# A nanobody against a bacterial NIPSNAP protein, change by change

Our target is a NIPSNAP domain-containing protein from bacteria.

Target sequence: MYEYRYYRCKVGKTKVFAEAITKAMSVRERHSKNVCIWITDTGQPNEVSHLWVYTDLNHRAEARAAAAADPDWKEFLKDGPDRLDEMHASILMPWSHSPLK

Starting nanobody, numbered sequentially along the chain: QVQLQESGGGLVQAGGSLRLSCAASGRTFSNYDVGWFRQAPGKEREFVATIDSLGFDMYYTDSVKGRFTISRDNAKNTVYLQMNSLKPDDTAVYYCAAGFDLDGPPVEEEDFAYWGQGTQVTVSS

Every structure and binding outcome here is computed; none has been measured.

## D103G + G104S

Per the model, D103G + G104S probably enhances recognition of the target. Both positions sit in the binder's CDR3 loop. D103 forms salt bridges with target R5, R28 and R64, but also lies near the negative charge of target E3. Glycine gives up the bridges and keeps a backbone hydrogen bond to R28. Next door, the new serine rests against target A67 and A68 and hydrogen-bonds to W73. Relieved repulsion or the serine's contacts could explain the gain. This variant becomes our baseline, the best design so far.

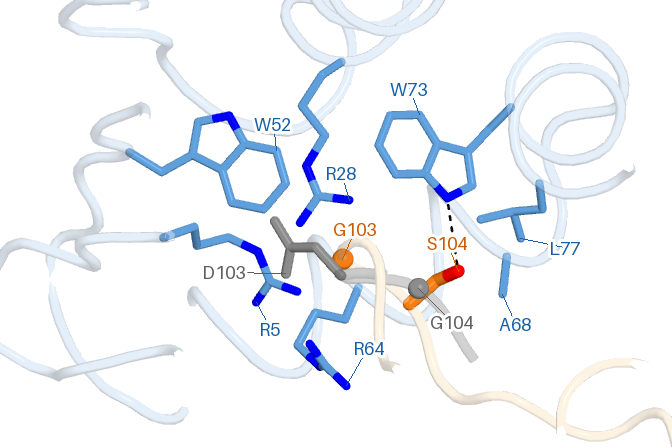
D103G + G104S near target R5, R28, R64 and W73, with old side chains in gray, new ones in orange and target residues in blue. Dashes in these pictures mark polar contacts in a single prediction; the text follows the consensus of the predictions, so the two can differ.

## N31H + D57I + P105L

The thing to know about N31H + D57I + P105L is that it greatly weakens the predicted interaction. In the baseline, binder D57 in CDR2 pairs with target R64, P105 leans on that same arginine, and N31 in CDR1 only grazes the target. Isoleucine cannot replace the charge pair, which is one possible cause, but the variant has no reliable pose to inspect. We keep the baseline.

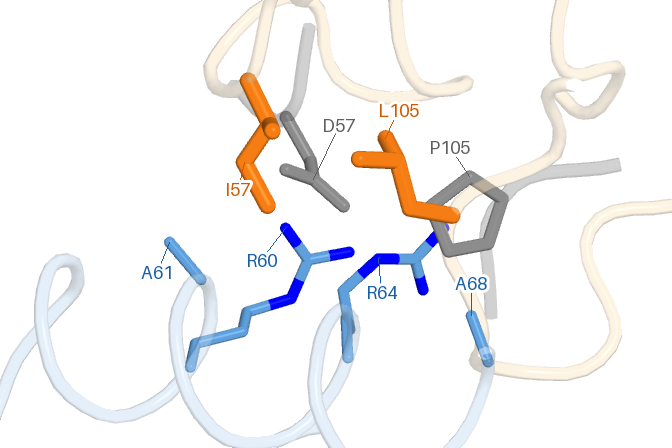
D57I + P105L beside target R60, A61, R64 and A68.

## F100H

Introduced into the binder, F100H gives a predicted affinity that is roughly conserved. This CDR3 phenylalanine lies along target L84, D85, E86 and M87, while histidine reaches only E86 and M87. Apparently the wider contact is dispensable, but with nothing gained, F100 stays.

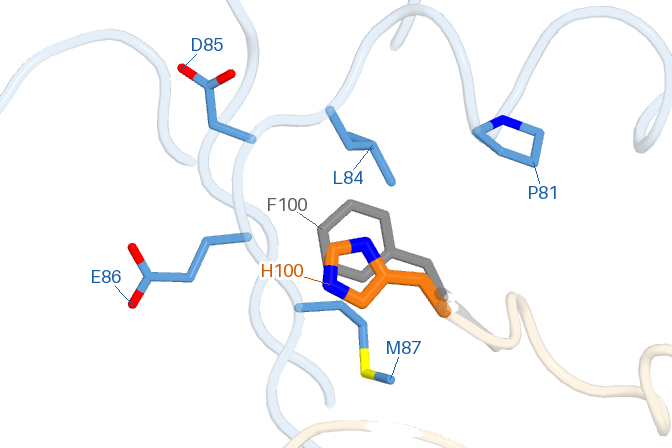
F100H alongside target P81 and L84 through M87.

## S104D

Per the model, S104D probably impairs recognition of the target. Aspartate touches target A68 and W73, but loses the serine's hydrogen bond to W73 and its contact with A67. Neighboring contacts shift too. Because this change comes alone, we can blame it, and plausibly a charge is unwelcome against this largely nonpolar patch. We retain serine.

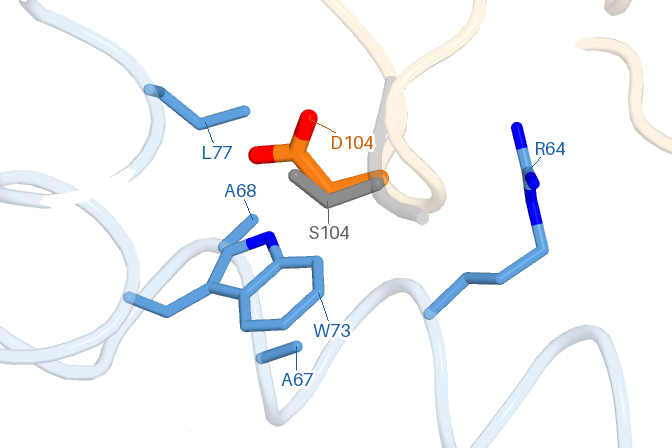
S104D near target A67, A68 and W73.

## D57N + G103L

What to know about D57N + G103L is that it severely weakens the modelled interaction. No trustworthy pose emerges, so we reason from the baseline. Asparagine removes the charge that pairs with target R64, and leucine adds bulk where the binder's backbone bonds to target R28. Either could hurt, and we keep neither.

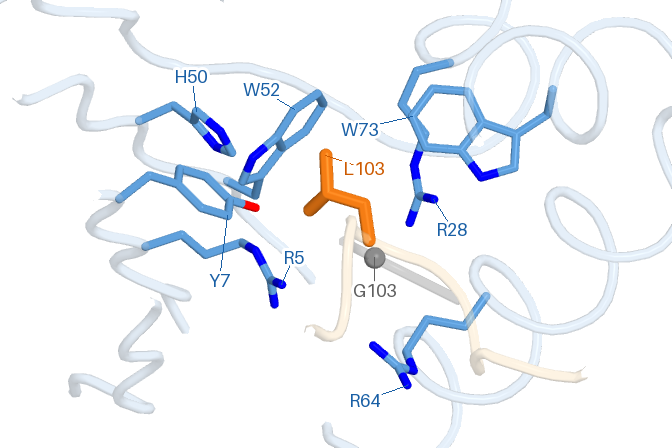
G103L among target R5, Y7, R28, W52 and W73.

## D33Q + S104I

With D33Q + S104I in the binder, the computed affinity is compromised. Position 33, in CDR1, goes from brushing target R64 to having no lasting contact. Isoleucine at 104 touches target A67, A68, W73 and L77, but its side chain cannot hydrogen-bond. Notice that extra packing does not guarantee a better design. The baseline stands.

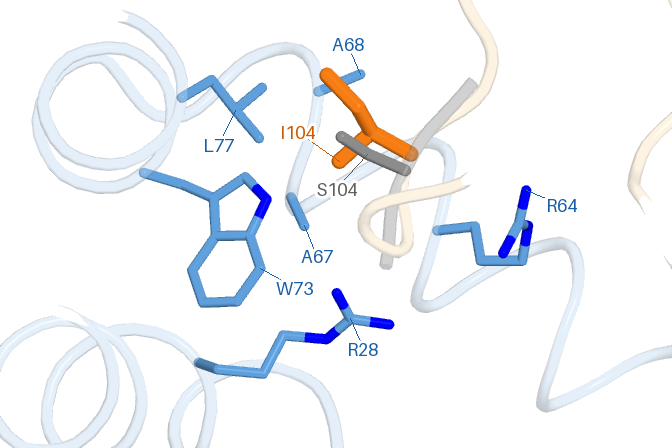
S104I against target A67, A68, W73 and L77.

## L102F + S104G

The model says L102F + S104G probably impairs recognition. Binder L102 nestles among target Y7, F76, L77, G80 and P81, and phenylalanine trades Y7 for L84. Glycine at 104 gives up the serine's packing and hydrogen bond. A poorer pocket fit, the missing serine or both may be responsible, and we drop the pair.

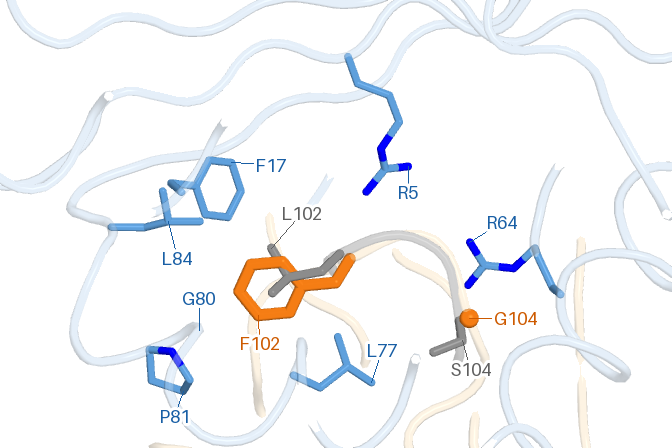
L102F + S104G with target R64, L77, G80, P81 and L84.

## D33S + S53T + D101I

The thing to know about D33S + S53T + D101I is that it is predicted to weaken the interaction sharply. The variant cannot be placed with confidence. In the baseline, binder D33 and S53 hardly reach the target, whereas D101 forms salt bridges with target R5 and R64. Losing that charge is the likeliest cause, though it is not tested alone. Nothing carries forward.

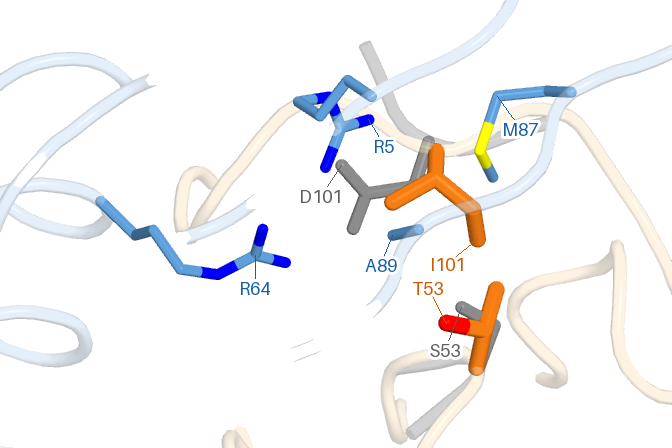
D101I + S53T, with the variant laid onto the earlier design's pose, near target R5, R64, M87 and A89.

## L54D + D57T + P105H

Introduced into the binder, L54D + D57T + P105H gives an expected affinity that is badly compromised. Position 54 swaps packing on target A89 and I91 for a salt bridge to R60. Binder T57 loses hold of target A61 and R64, and binder F56 leaves target L57. Meanwhile, binder H105 engages target R64 and A65, and binder E108 pairs with target K74. These gains seem unable to repay the disruption of CDR2, so we stay with the baseline.

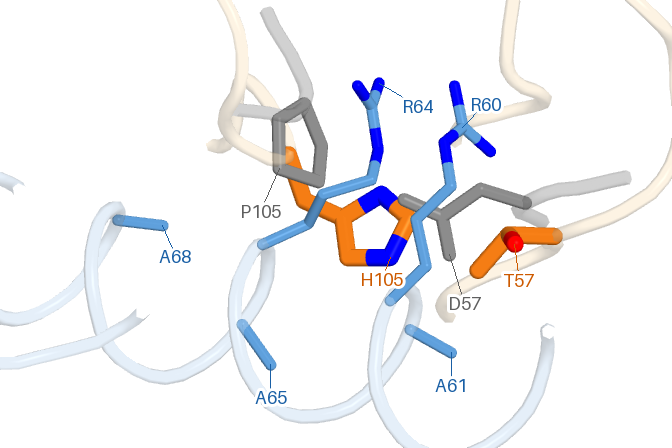
P105H + D57T near target R60, A61, R64 and A65.

## D57T + F100W

Per the model, D57T + F100W probably impairs recognition of the target. Threonine hydrogen-bonds to target R60 and still touches A61, but the salt bridge to R64 is gone. Tryptophan keeps the phenylalanine's contacts and adds target P81. Every variant replacing binder D57 has fared worse, which suggests its charge matters, although other changes always come along. We discard this one too.

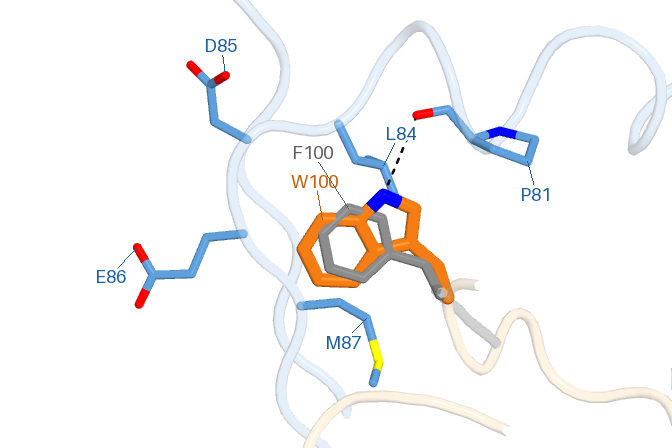
F100W beside target P81 and L84 through M87.

## D33Y + L54R

The point about D33Y + L54R is that it weakens the computed interaction. Tyrosine, like the aspartate before it, only skims target R64. Arginine at 54 abandons target A89 and I91 and finds no stable partner. Binder D52 and D57 also lose their salt bridges, though new contacts appear near target P81 and D85. With either charge at 54, then, CDR2 seems to lose a hydrophobic foothold. The baseline holds.

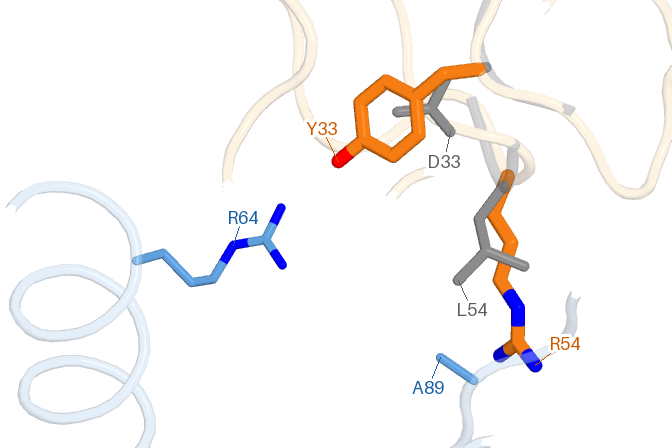
L54R + D33Y, with the old binder laid onto the new pose, near target R64 and A89.

## F56V

Put into the binder, F56V leaves the predicted affinity about the same. The phenylalanine touches target L57 and I91, while the shorter valine merely grazes target R60. So the ring's contacts appear to contribute little. The baseline is unchanged.

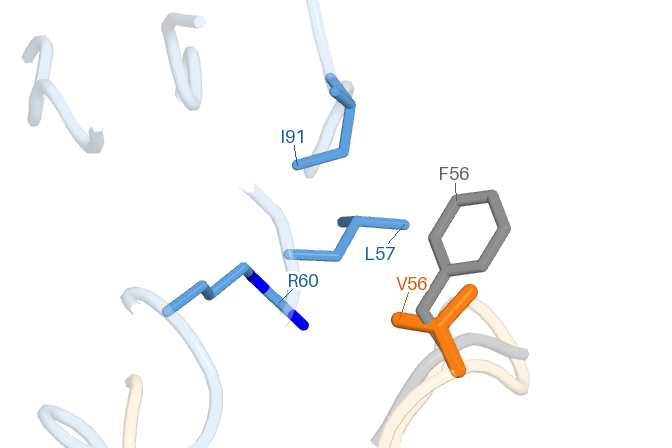
F56V near target L57, R60 and I91.

## D111F

According to the model, D111F probably enhances recognition of the target. The CDR3 aspartate has no consistent partner, but phenylalanine settles onto target L77 and P81. Binder F100 and L102 give up some contacts, yet covering this nonpolar helix surface seems worth the trade. This single change earns the credit and enters the baseline.

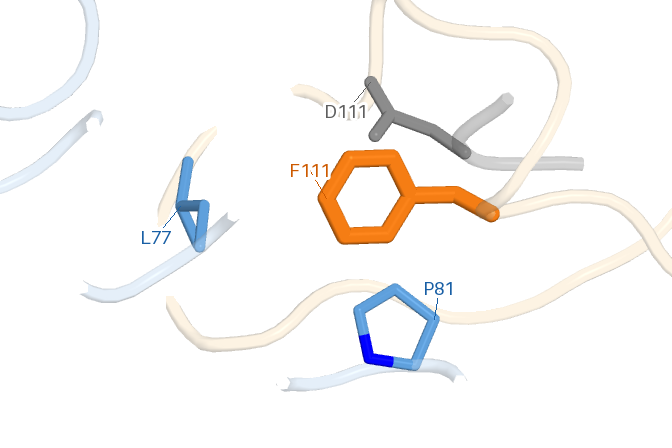
D111F beside target L77 and P81.

## N31S + F56V + P105T

The thing to know about N31S + F56V + P105T is that it strengthens the predicted interaction. Position 31 moves from touching target H88 to packing against M87 and hydrogen-bonding to its backbone. Binder V56 and T105 keep only glancing contact with target L57 and R64, respectively.

Elsewhere, binder D33 gains a salt bridge to target R64, and binder F100 recovers target D85 and E86. The S104 side chain loses its hydrogen bond to target W73, so that bond is evidently not essential. We cannot assign the gain to any one change, and all three join the baseline.

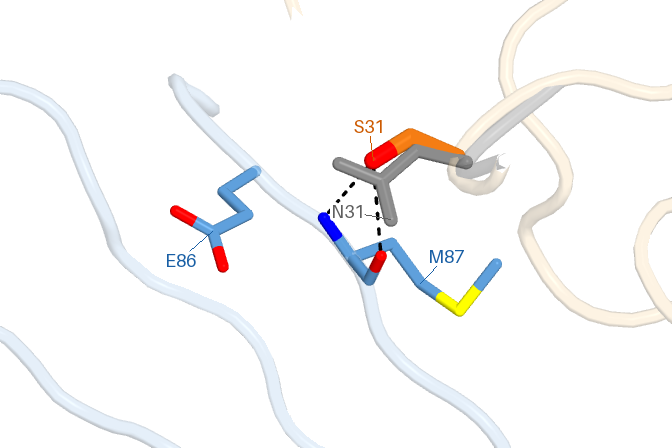
N31S, with the old binder laid onto the new pose, beside target E86 and M87.

## S31N + F100W

Introduced into the binder, S31N + F100W gives a modelled affinity that is essentially conserved. Asparagine keeps the hydrogen bond to the backbone of target M87, and tryptophan picks up the M87 packing that position 31 gives up. This tolerance hints that D57T was the trouble in D57T + F100W. We keep S31 and F100.

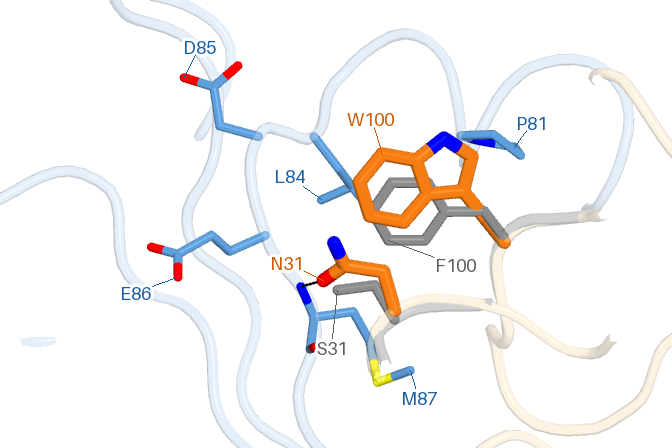
F100W + S31N along target P81 and L84 through M87.

## L102M + G103T

Per the model, L102M + G103T probably impairs recognition. Methionine reaches target L84 but loses the leucine's contacts with Y7, F17 and G80. Threonine touches target R5 and keeps the backbone hydrogen bond to R28, but loses the one to R64, while the contacts of binder S104 rearrange. This stretch may need both leucine's shape and glycine's small size, and we leave it as it was.

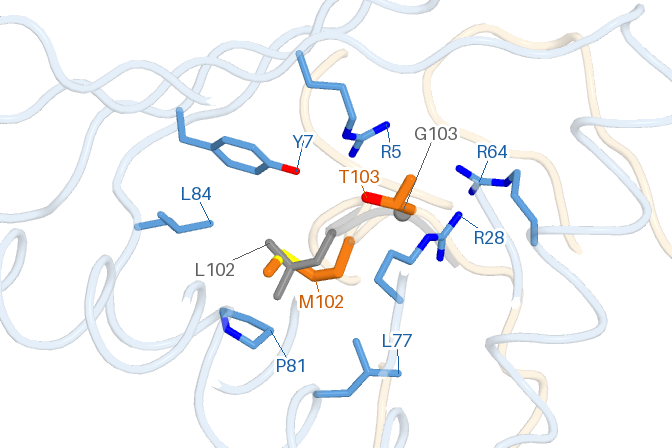
L102M + G103T among target R5, Y7, R28, R64 and L77.

## L102I + F111W

What matters about L102I + F111W is that it is expected to weaken the interaction. Isoleucine, which branches closer to the backbone, loses target F17 and G80. Tryptophan keeps target K74 and L77 and adds K78. The contacts point toward a poorer fit at 102, although we cannot clear the larger ring. Neither change is kept.

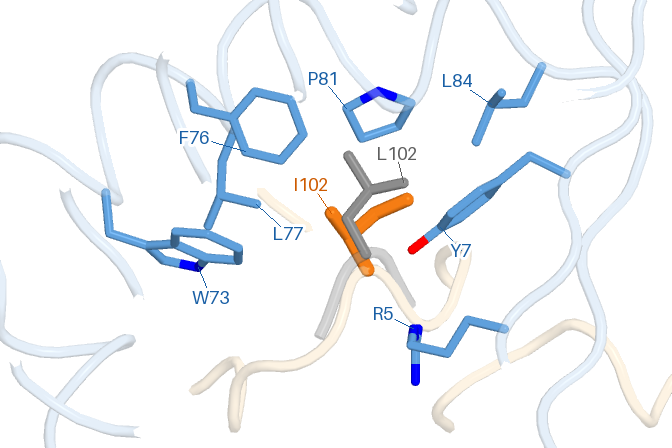
L102I among target Y7, F76, L77 and P81.

## R27Q + D101E + L102I

With R27Q + D101E + L102I introduced, the predicted affinity is compromised. Position 27 only brushes target D85 either way. Glutamate at 101 preserves the salt bridges to target R5 and R64, but its longer side chain brings negative charge near target E3. Isoleucine again misses target F17. Repulsion and pocket fit are both plausible causes, and the baseline stays.

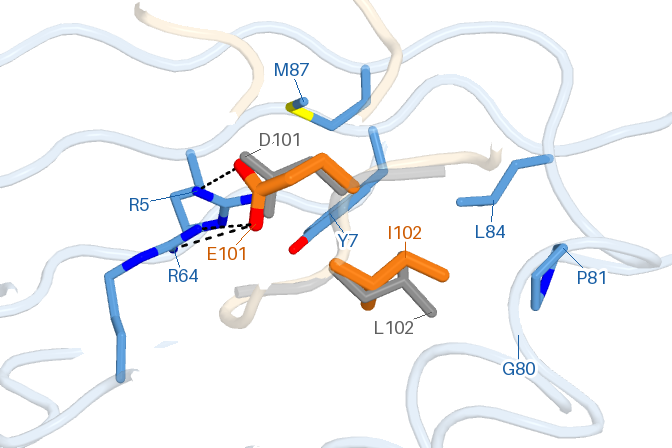
L102I + D101E near target R5, Y7, R64, P81 and M87.

## D103G + G104S + D111F + N31S + F56V + P105T

These changes together make our best design, predicted to bind far better than the starting nanobody, with a confidently modelled interface.

Final sequence: QVQLQESGGGLVQAGGSLRLSCAASGRTFSSYDVGWFRQAPGKEREFVATIDSLGVDMYYTDSVKGRFTISRDNAKNTVYLQMNSLKPDDTAVYYCAAGFDLGSTPVEEEFFAYWGQGTQVTVSS

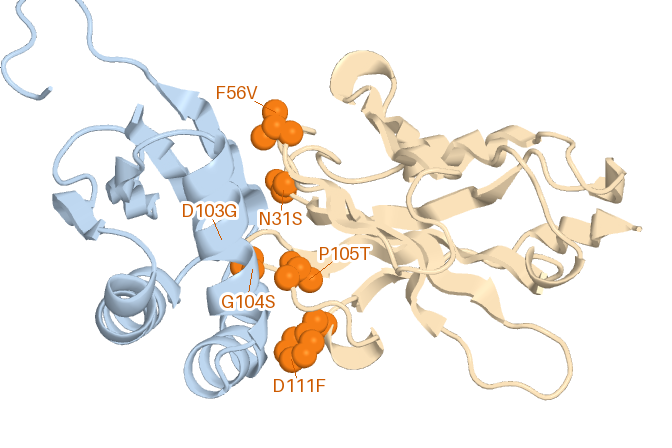
The whole final complex, with the target in pale blue, the binder in pale orange and side chains that differ from the start as orange spheres.

## What this target wants from a binder

First, the predictions favor acidic side chains facing the target's arginines. Binder D101 pairs with R5 and R64, D33 and D57 with R64, and D52 with R60. Placement seems to matter, since designs with D103 or E101 near target E3 fare worse than their counterparts.

Second, they favor well-fitted hydrophobic groups: binder L102 in the pocket lined by target Y7, F17, F76 and L77, binder L54 on target A89 and I91, and binder F111 against target K74 and L77. Of these, only F111 is supported by a change made alone.

Third, they favor glycine at binder position 103 and serine at 104, small residues that probably let the loop hydrogen-bond to target R28, R64 and W73. There is more freedom elsewhere in the binder: 100 accepts other aromatic rings, 56 accepts valine, and either serine or asparagine at 31 can bond to the backbone of target M87.

The predictions argue against aspartate at 104 and, less directly because the changes come in groups, against neutralizing D57 or D101, charging 54, enlarging 103 or reshaping L102.